Researcher: A tryptophan on one of the target's strands marks this site, alongside a stretch of helix and loop. The target is a YdhR family protein from Brenneria, possibly just one domain of it, and the binder is a nanobody.

Target sequence: MAYLLQVTYRPSARQLGSTRAETFQLAQKINKIDGLIAKIWMSDPQAGLRGGTYLFDDRAHAEAWRDEVMRARTEEGATDMQAHIFEVLDDFTALTWNTPRSWVK

Starting nanobody: QVKLEESGGGLVQAGGSLRLSCAASGRTFSLKVMGWFRQTPGKERELVAAIFLAEGIAHYADSVKGRFTISRDNAKSTVYLQMNSLKPEDTAVYYCAAQEDQWFFDYWGPGTQVTVSS

A model of the two together, with the target as the first chain:
Amino acid sequence: MAYLLQVTYRPSARQLGSTRAETFQLAQKINKIDGLIAKIWMSDPQAGLRGGTYLFDDRAHAEAWRDEVMRARTEEGATDMQAHIFEVLDDFTALTWNTPRSWVK
Amino acid sequence: QVKLEESGGGLVQAGGSLRLSCAASGRTFSLKVMGWFRQTPGKERELVAAIFLAEGIAHYADSVKGRFTISRDNAKSTVYLQMNSLKPEDTAVYYCAAQEDQWFFDYWGPGTQVTVSS
Repeated sequence: MAYLLQVTYRPSARQLGSTRAETFQLAQKINKIDGLIAKIWMSDPQAGLRGGTYLFDDRAHAEAWRDEVMRARTEEGATDMQAHIFEVLDDFTALTWNTPRSWVK
Repeated sequence: QVKLEESGGGLVQAGGSLRLSCAASGRTFSLKVMGWFRQTPGKERELVAAIFLAEGIAHYADSVKGRFTISRDNAKSTVYLQMNSLKPEDTAVYYCAAQEDQWFFDYWGPGTQVTVSS
């Protein structure tokens, strides 16, 4: 059974100033998190929001990362932090799973 | 491709005001965010203010809240930084920067010097 962690926040000025190189290194670290299946990187600049949606192989891994990401983004100055963990309905999700064309080589 | 050019920097007495302008040219319709960074010698660049061009929502560094105001004129593809109650610690090179539909400020101006004397 997969678990989804959804995180949103209002980014700080420091976070808005992150470079591609810094973000690439963060992405490589995130890709090594225990139990991580995928991360969807999310931004709504019109609403002033940033976030990530993470798919994990079990709830304990999702909870461990939730605690760390809440701490880290808050230390970086983010506000209005929201974090929610959902159980994934694996069969229905698999039936409706399509890869965006821009992600396919 | 987008080009950014700053203007309005200079020397000012503490307590004074300056207004910076940044004009964007080229493929400006793709821009989502514009902002101002500043850098002092020996320090990393820091974001001072950013504005989301469609909605006009602004973000500010804590050190400038209440003193600086960012605004935009979408018809001119221009953003402004009104800097009031200037302090010597505001002395820096100020850079305009812009984001397209991405997470990153990929476009940068050459920078303009702001010097605040006591």

Where does the binder sit?

Modeller: Its CDR3 puts W103 against that tryptophan, target W41, and F104 and D106 against target R20. CDR2 reaches target P45 and Q46. Numbering is sequential along each chain. All structures and binding changes here are computed, not measured. Each trial mutates the best binder so far, the incumbent.

Researcher: What happens in the first trial, with F52A, F104M and F105L?

Modeller: In CDR2, F52 rests on target P45. In CDR3, F104 covers target T19, R20 and T23, while F105 grazes target L16. Predicted binding is greatly reduced, and no reliable pose emerges. Losing three aromatic rings may remove too much contact surface.

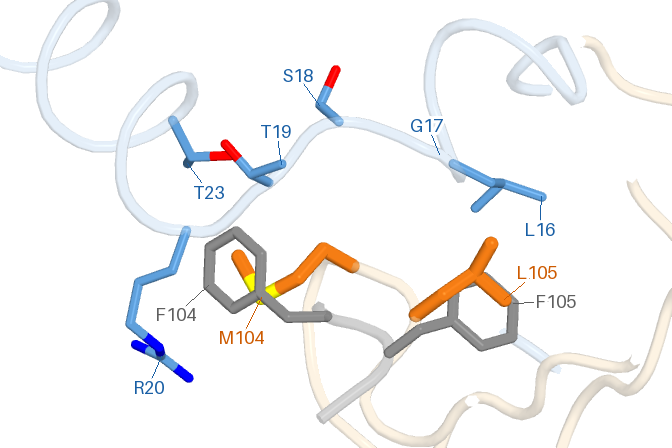
F104M and F105L near target L16 to R20 and T23, with old side chains gray, new ones orange and target residues blue. The close-ups each come from a single predicted structure, whose polar contacts are dashed; a bond that most other predictions lack is treated as absent in the text.

Researcher: And E55Q, F105Y and D106Y?

Modeller: E55 in CDR2 touches target Q46, F105 brushes target L16, and D106 forms a salt bridge with target R20. The result is a predicted loss, with the placement uncertain. Tyrosine cannot supply the charge for that bridge, though any of the three could be responsible.

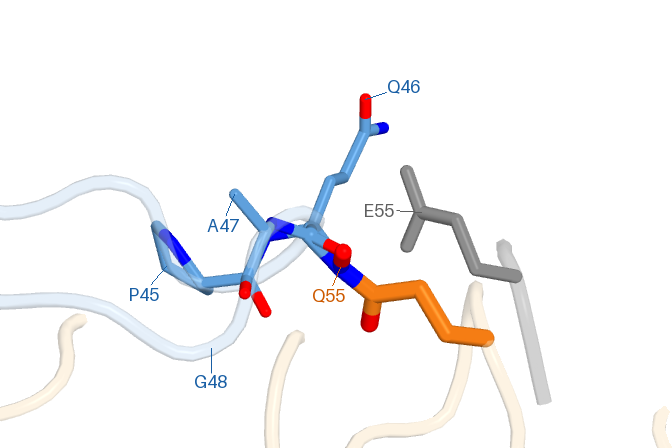
E55Q beside target P45 to G48.

Researcher: What about K32T, F52R and A54S?

Modeller: Only F52 has a steady contact, with target P45. This variant is expected to be a weaker binder. The pose shifts, R52 meets target Q46, and binder E55 loses its contact there. Arginine may be a poor substitute for the ring, but its effect isn't isolated.

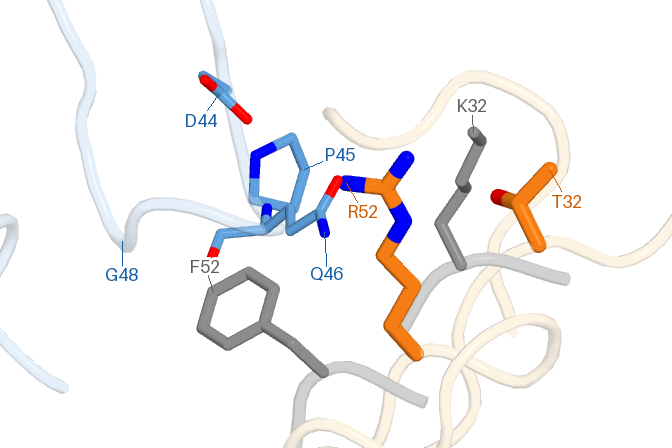
F52R and K32T near target D44, P45, Q46 and G48.

Researcher: Does V33T alone do anything?

Modeller: V33, in CDR1, has no lasting contact with the target. Predicted binding is essentially unchanged. The similarly sized threonine makes none either, so the starting design stays the incumbent.

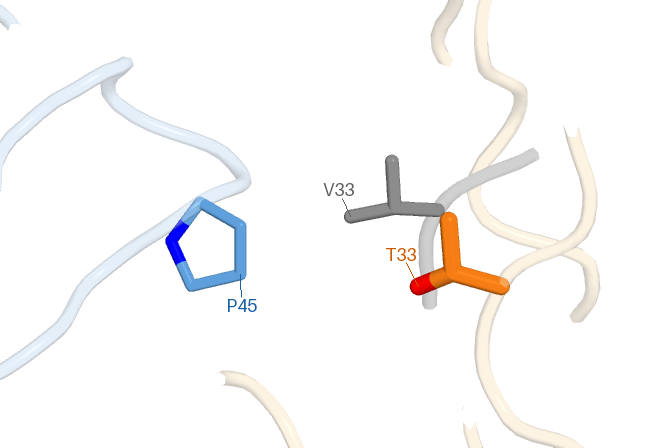
V33T with target P45.

Researcher: Next come F29L in CDR1, and D101N and Q102G in CDR3.

Modeller: None of the old residues touches the target consistently. Predicted binding is improved, and all three mutations carry forward. N101 and G102 make backbone hydrogen bonds to target S43 and R50, respectively. Binder Q99 now hydrogen-bonds to the backbone of target L16, and binder K32 and A54 reach target P45 and Q46, although binder L47 and W103 give up some packing. Glycine's flexibility may let the loop settle against the strands, but the credit belongs to the set.

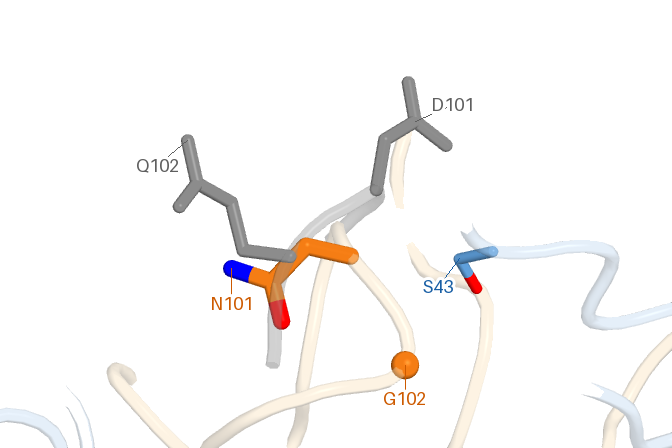
Q102G and D101N near target S43, with the old binder laid onto the new pose.

Researcher: How do A54R, E55A and A58T fare in CDR2?

Modeller: A54 lies against target Q46, E55 skims target Q46 to G48, and A58 has no steady partner. They bring a predicted gain and join the incumbent. Both R54 and A55 contact target Q46. Trading a negative charge for a positive one might suit the neighbourhood of target D44, though no salt bridge appears.

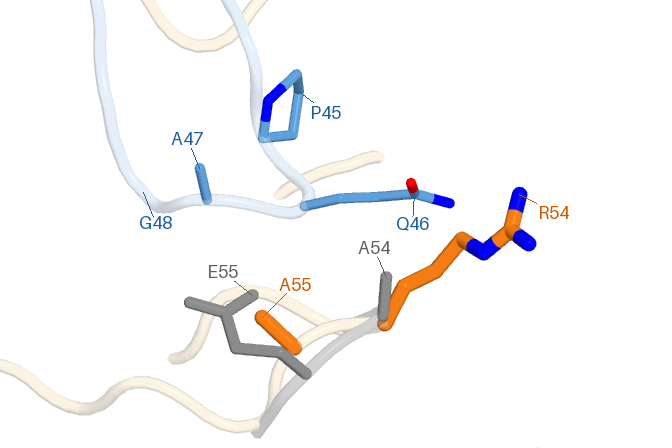
E55A and A54R beside target P45 to G48.

Researcher: And I57M, W103V and F105L?

Modeller: I57 sits at the fringe. W103 lies against target W41, R50 and G51 and hydrogen-bonds to the backbone of target M42. F105 now covers target G17 and shares a backbone hydrogen bond with target S18. The predicted loss is large, with no dependable pose. Valine has neither tryptophan's broad face nor its ring NH, a plausible cause among several.

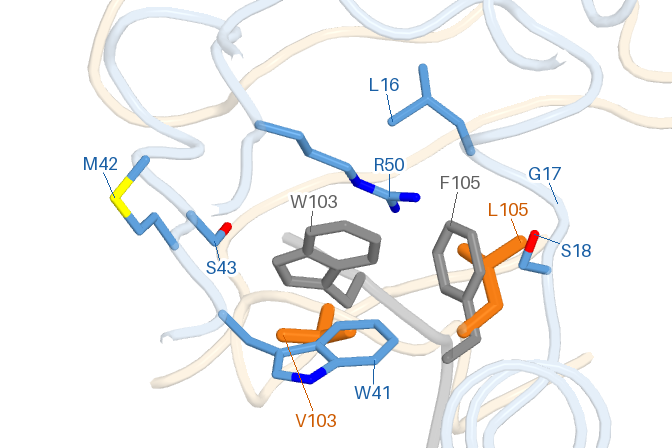
W103V and F105L near target L16 to S18, W41 to S43 and R50.

Researcher: What does K32I do in CDR1?

Modeller: K32 rests against target P45. With isoleucine, the nanobody is expected to be a stronger binder, so it becomes the incumbent. I32 keeps the same partner. A branched hydrocarbon probably suits proline's nonpolar ring better than a flexible, charged lysine.

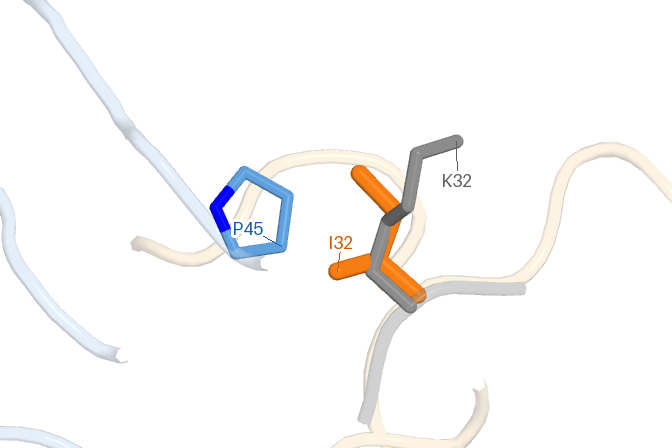
K32I beside target P45.

Researcher: Then V33P, R54E and F105G?

Modeller: V33 lightly touches target L16, R54 grazes target P45 and Q46, and F105 holds target G17 and S18. Predicted binding is sharply reduced, and the pose is unresolved. Proline could distort CDR1, glutamate reverses a charge, and glycine removes a ring; their effects can't be separated.

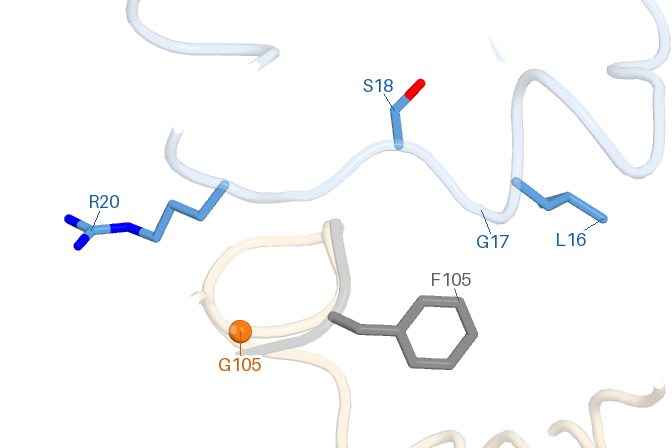
F105G near target L16, G17, S18 and R20.

Researcher: What if F105Y is the only mutation?

Modeller: F105 has its ring on target G17 and its backbone bonded to target S18. Adding the hydroxyl causes a large predicted loss. Y105 hydrogen-bonds to the backbone of target L16, and binder L47 contacts that leucine too, but both original contacts go. Satisfying the hydroxyl seems to pull the residue out of place.

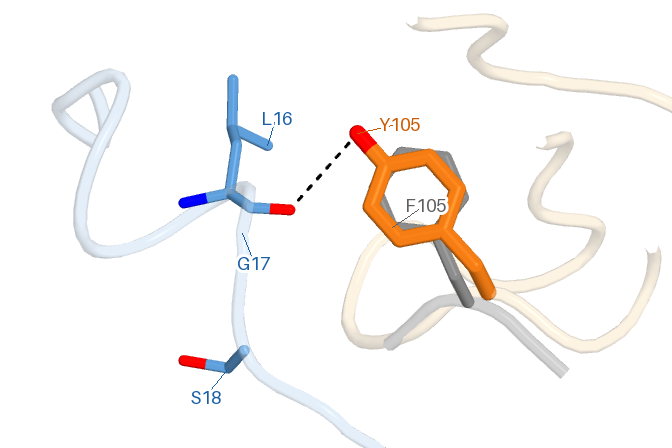
F105Y beside target L16, G17 and S18.

Researcher: And R54L?

Modeller: R54 only brushes target P45 and Q46. Predicted binding stays about level, and the incumbent stands. L54 just reaches target Q46, suggesting that arginine's charge matters little here.

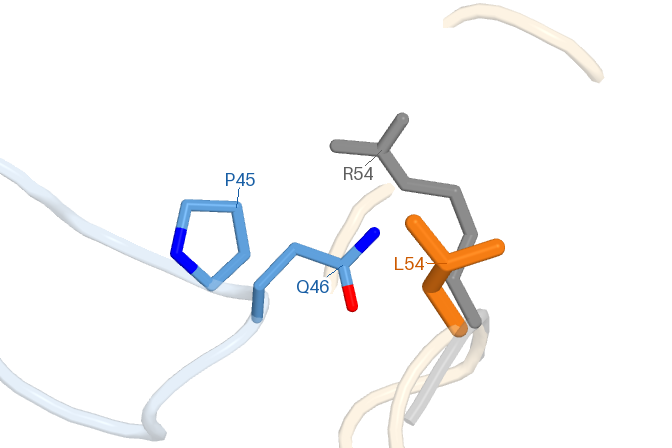
R54L near target P45 and Q46.

Researcher: How about V33D?

Modeller: V33 makes only glancing contact with target L16. Predicted binding is improved, and the mutation is kept. D33 itself has no steady partner. Instead, binder F37 moves from target G17 to T19, binder F52 gains target A13, binder R54 settles on target P45, and binder L47 leaves target A13 and G17. The benefit looks indirect, and the contacts don't show why aspartate brings it about.

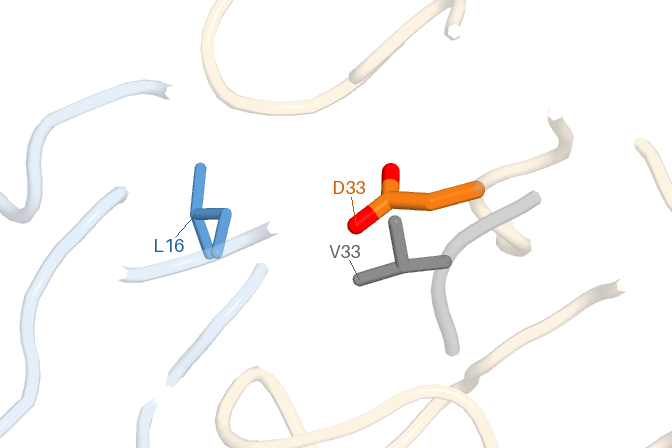
V33D near target L16.

Researcher: What follows from F52E, F104Y and D106E?

Modeller: F52 now covers target A13, L16 and G17, F104 spans target S18, T19, R20 and T23, and D106 pairs with target R20. This is expected to be a much weaker binder. E52 and E106 have no steady contacts, Y104 misses target S18, and binder F37 and W108 leave target T19. Glutamate likely suits the nonpolar patch poorly, and keeping the charge at 106 doesn't preserve the bridge in this combination.

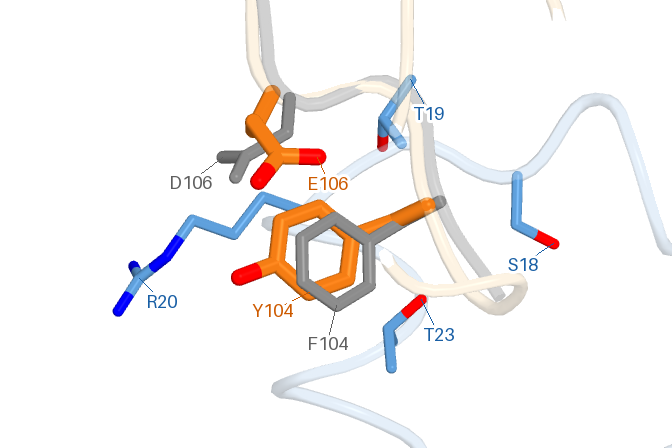
F104Y and D106E near target S18, T19, R20 and T23.

Researcher: And G102V, F104W and F105L?

Modeller: G102 bonds through its backbone to target R50, while the two phenylalanines line target G17 to R20 and T23. Predicted binding is heavily reduced, with no trustworthy pose. Extra bulk at 102 and 104 could crowd the loop, and the ring at 105 is gone as well.

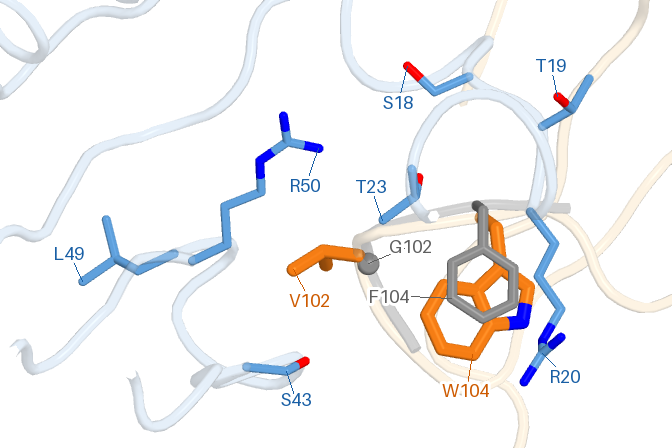
F104W and G102V near target S18 to R20, T23, S43 and R50.

Researcher: What about G102D by itself?

Modeller: Glycine offers just that backbone bond to target R50. The swap gives a predicted loss. D102 keeps the bond, touches target L16 and R50, and hydrogen-bonds to target S43, while binder W103 and F105 gain backbone bonds. However, binder N101 loses target S43 and binder F104 loses target S18. The new contacts may not repay rearranging the loop and partly burying a charge.

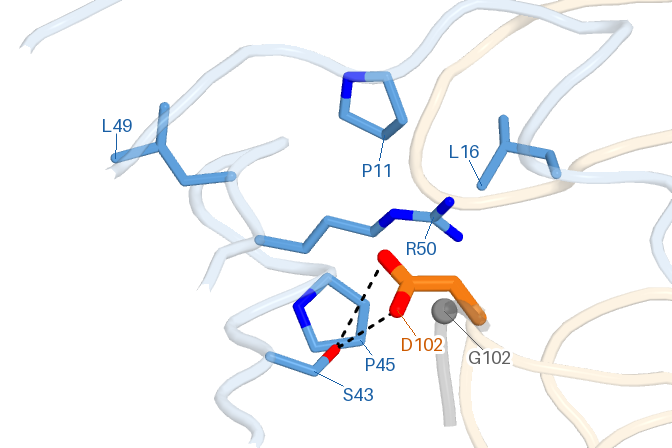
G102D near target L16, S43, P45 and R50.

Researcher: And F104I?

Modeller: F104 lies across target S18, T19, R20 and T23. Predicted binding is greatly reduced. I104 keeps all but target S18, a small difference that hardly explains the drop. A flat ring probably fits this surface more closely than a branched chain.

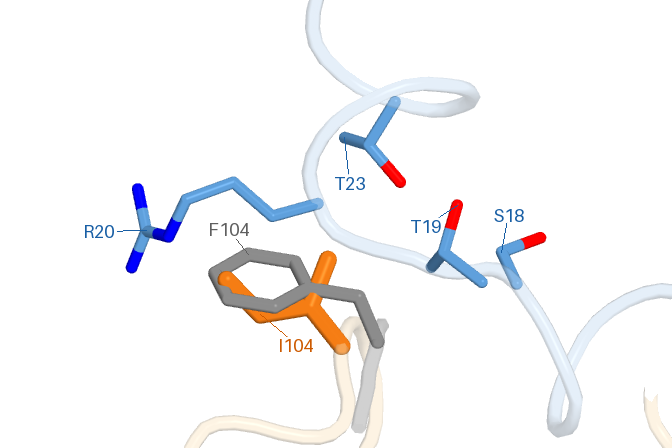
F104I beside target S18, T19, R20 and T23.

Researcher: What do N101F, F104Y and F105W do?

Modeller: N101 makes a backbone bond to target S43, and the phenylalanines cover target G17 to R20 and T23. A large predicted loss follows, without a settled pose. All three side chains grow, perhaps beyond the room available.

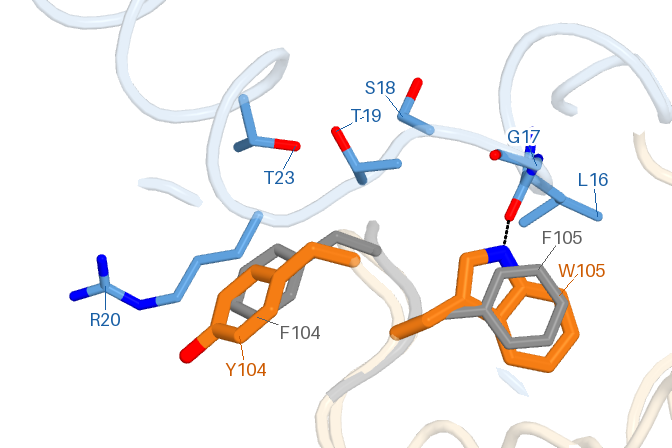
F104Y and F105W near target L16 to R20 and T23.

Researcher: And R54Y, Q99M and F105S?

Modeller: R54 touches target P45, Q99 bonds to the backbone of target L16, and F105 holds target G17 and S18. The variant is expected to be a far weaker binder, and its placement is unclear. Methionine cannot donate glutamine's hydrogen bond and serine has no ring, so either could contribute.

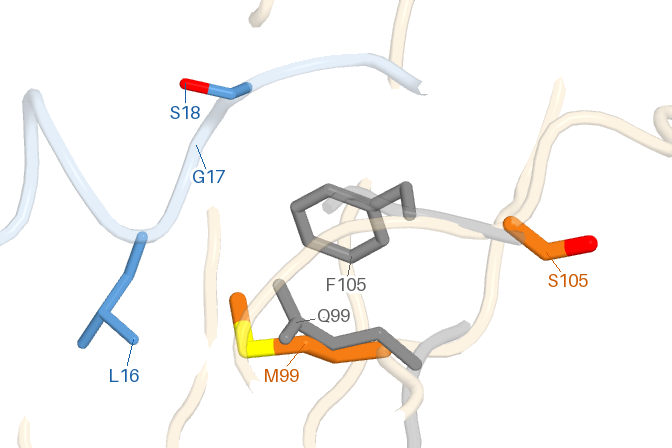
F105S and Q99M near target L16 to S18, with the variant laid onto the earlier design's pose.

Researcher: What does F52V change?

Modeller: F52 spreads over target A13, L16 and G17. Predicted binding is reduced. V52 contacts target P45 instead, binder L47 takes up target A13 and L16, and binder Q99, F37 and R54 lose their previous contacts. Valine seems too small to hold the arrangement together.

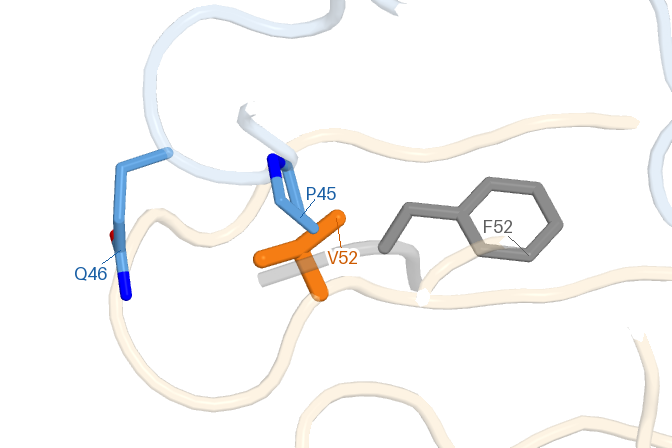
F52V near target P45 and Q46, with the old binder laid onto the new pose.

Researcher: Which design is best overall?

Modeller: The one carrying F29L, K32I, V33D, A54R, E55A, A58T, D101N and Q102G. It is expected to be a much stronger binder than the start, and its interface is modelled with confidence.

Final nanobody: QVKLEESGGGLVQAGGSLRLSCAASGRTLSLIDMGWFRQTPGKERELVAAIFLRAGITHYADSVKGRFTISRDNAKSTVYLQMNSLKPEDTAVYYCAAQENGWFFDYWGPGTQVTVSS

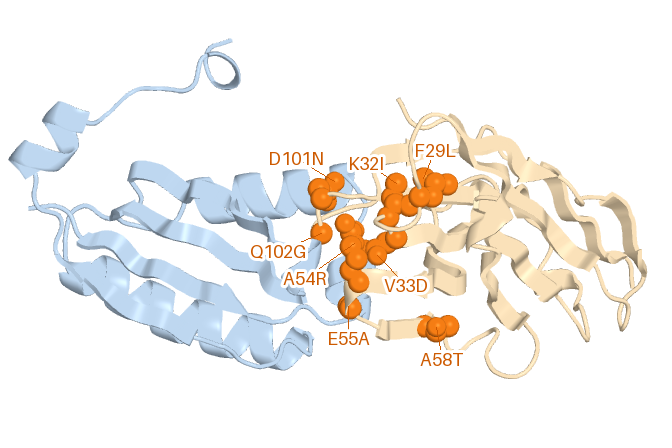
The final complex, with the target pale blue, the binder pale orange and side chains differing from the start as orange spheres.

Researcher: So what does this target want from a binder?

Modeller: The predictions favor three phenylalanines along target A13 to T23: F52 over the nonpolar patch, F105 on target G17 and F104 across target T19 and R20. They retain W103 against target W41 and R50, and D106 paired with target R20, though neither is tested alone. Binder Q99, N101 and G102 add hydrogen bonds, with glycine preferred to aspartate at 102. Isoleucine at binder position 32 suits target P45, aspartate at 33 seems to help indirectly, and 54 accepts arginine or leucine.

The predictions argue against shrinking the rings at 52 and 104 or adding a hydroxyl at 105. An extra hydrogen bond appears to be a poor trade when it displaces contacts that CDR3 already makes.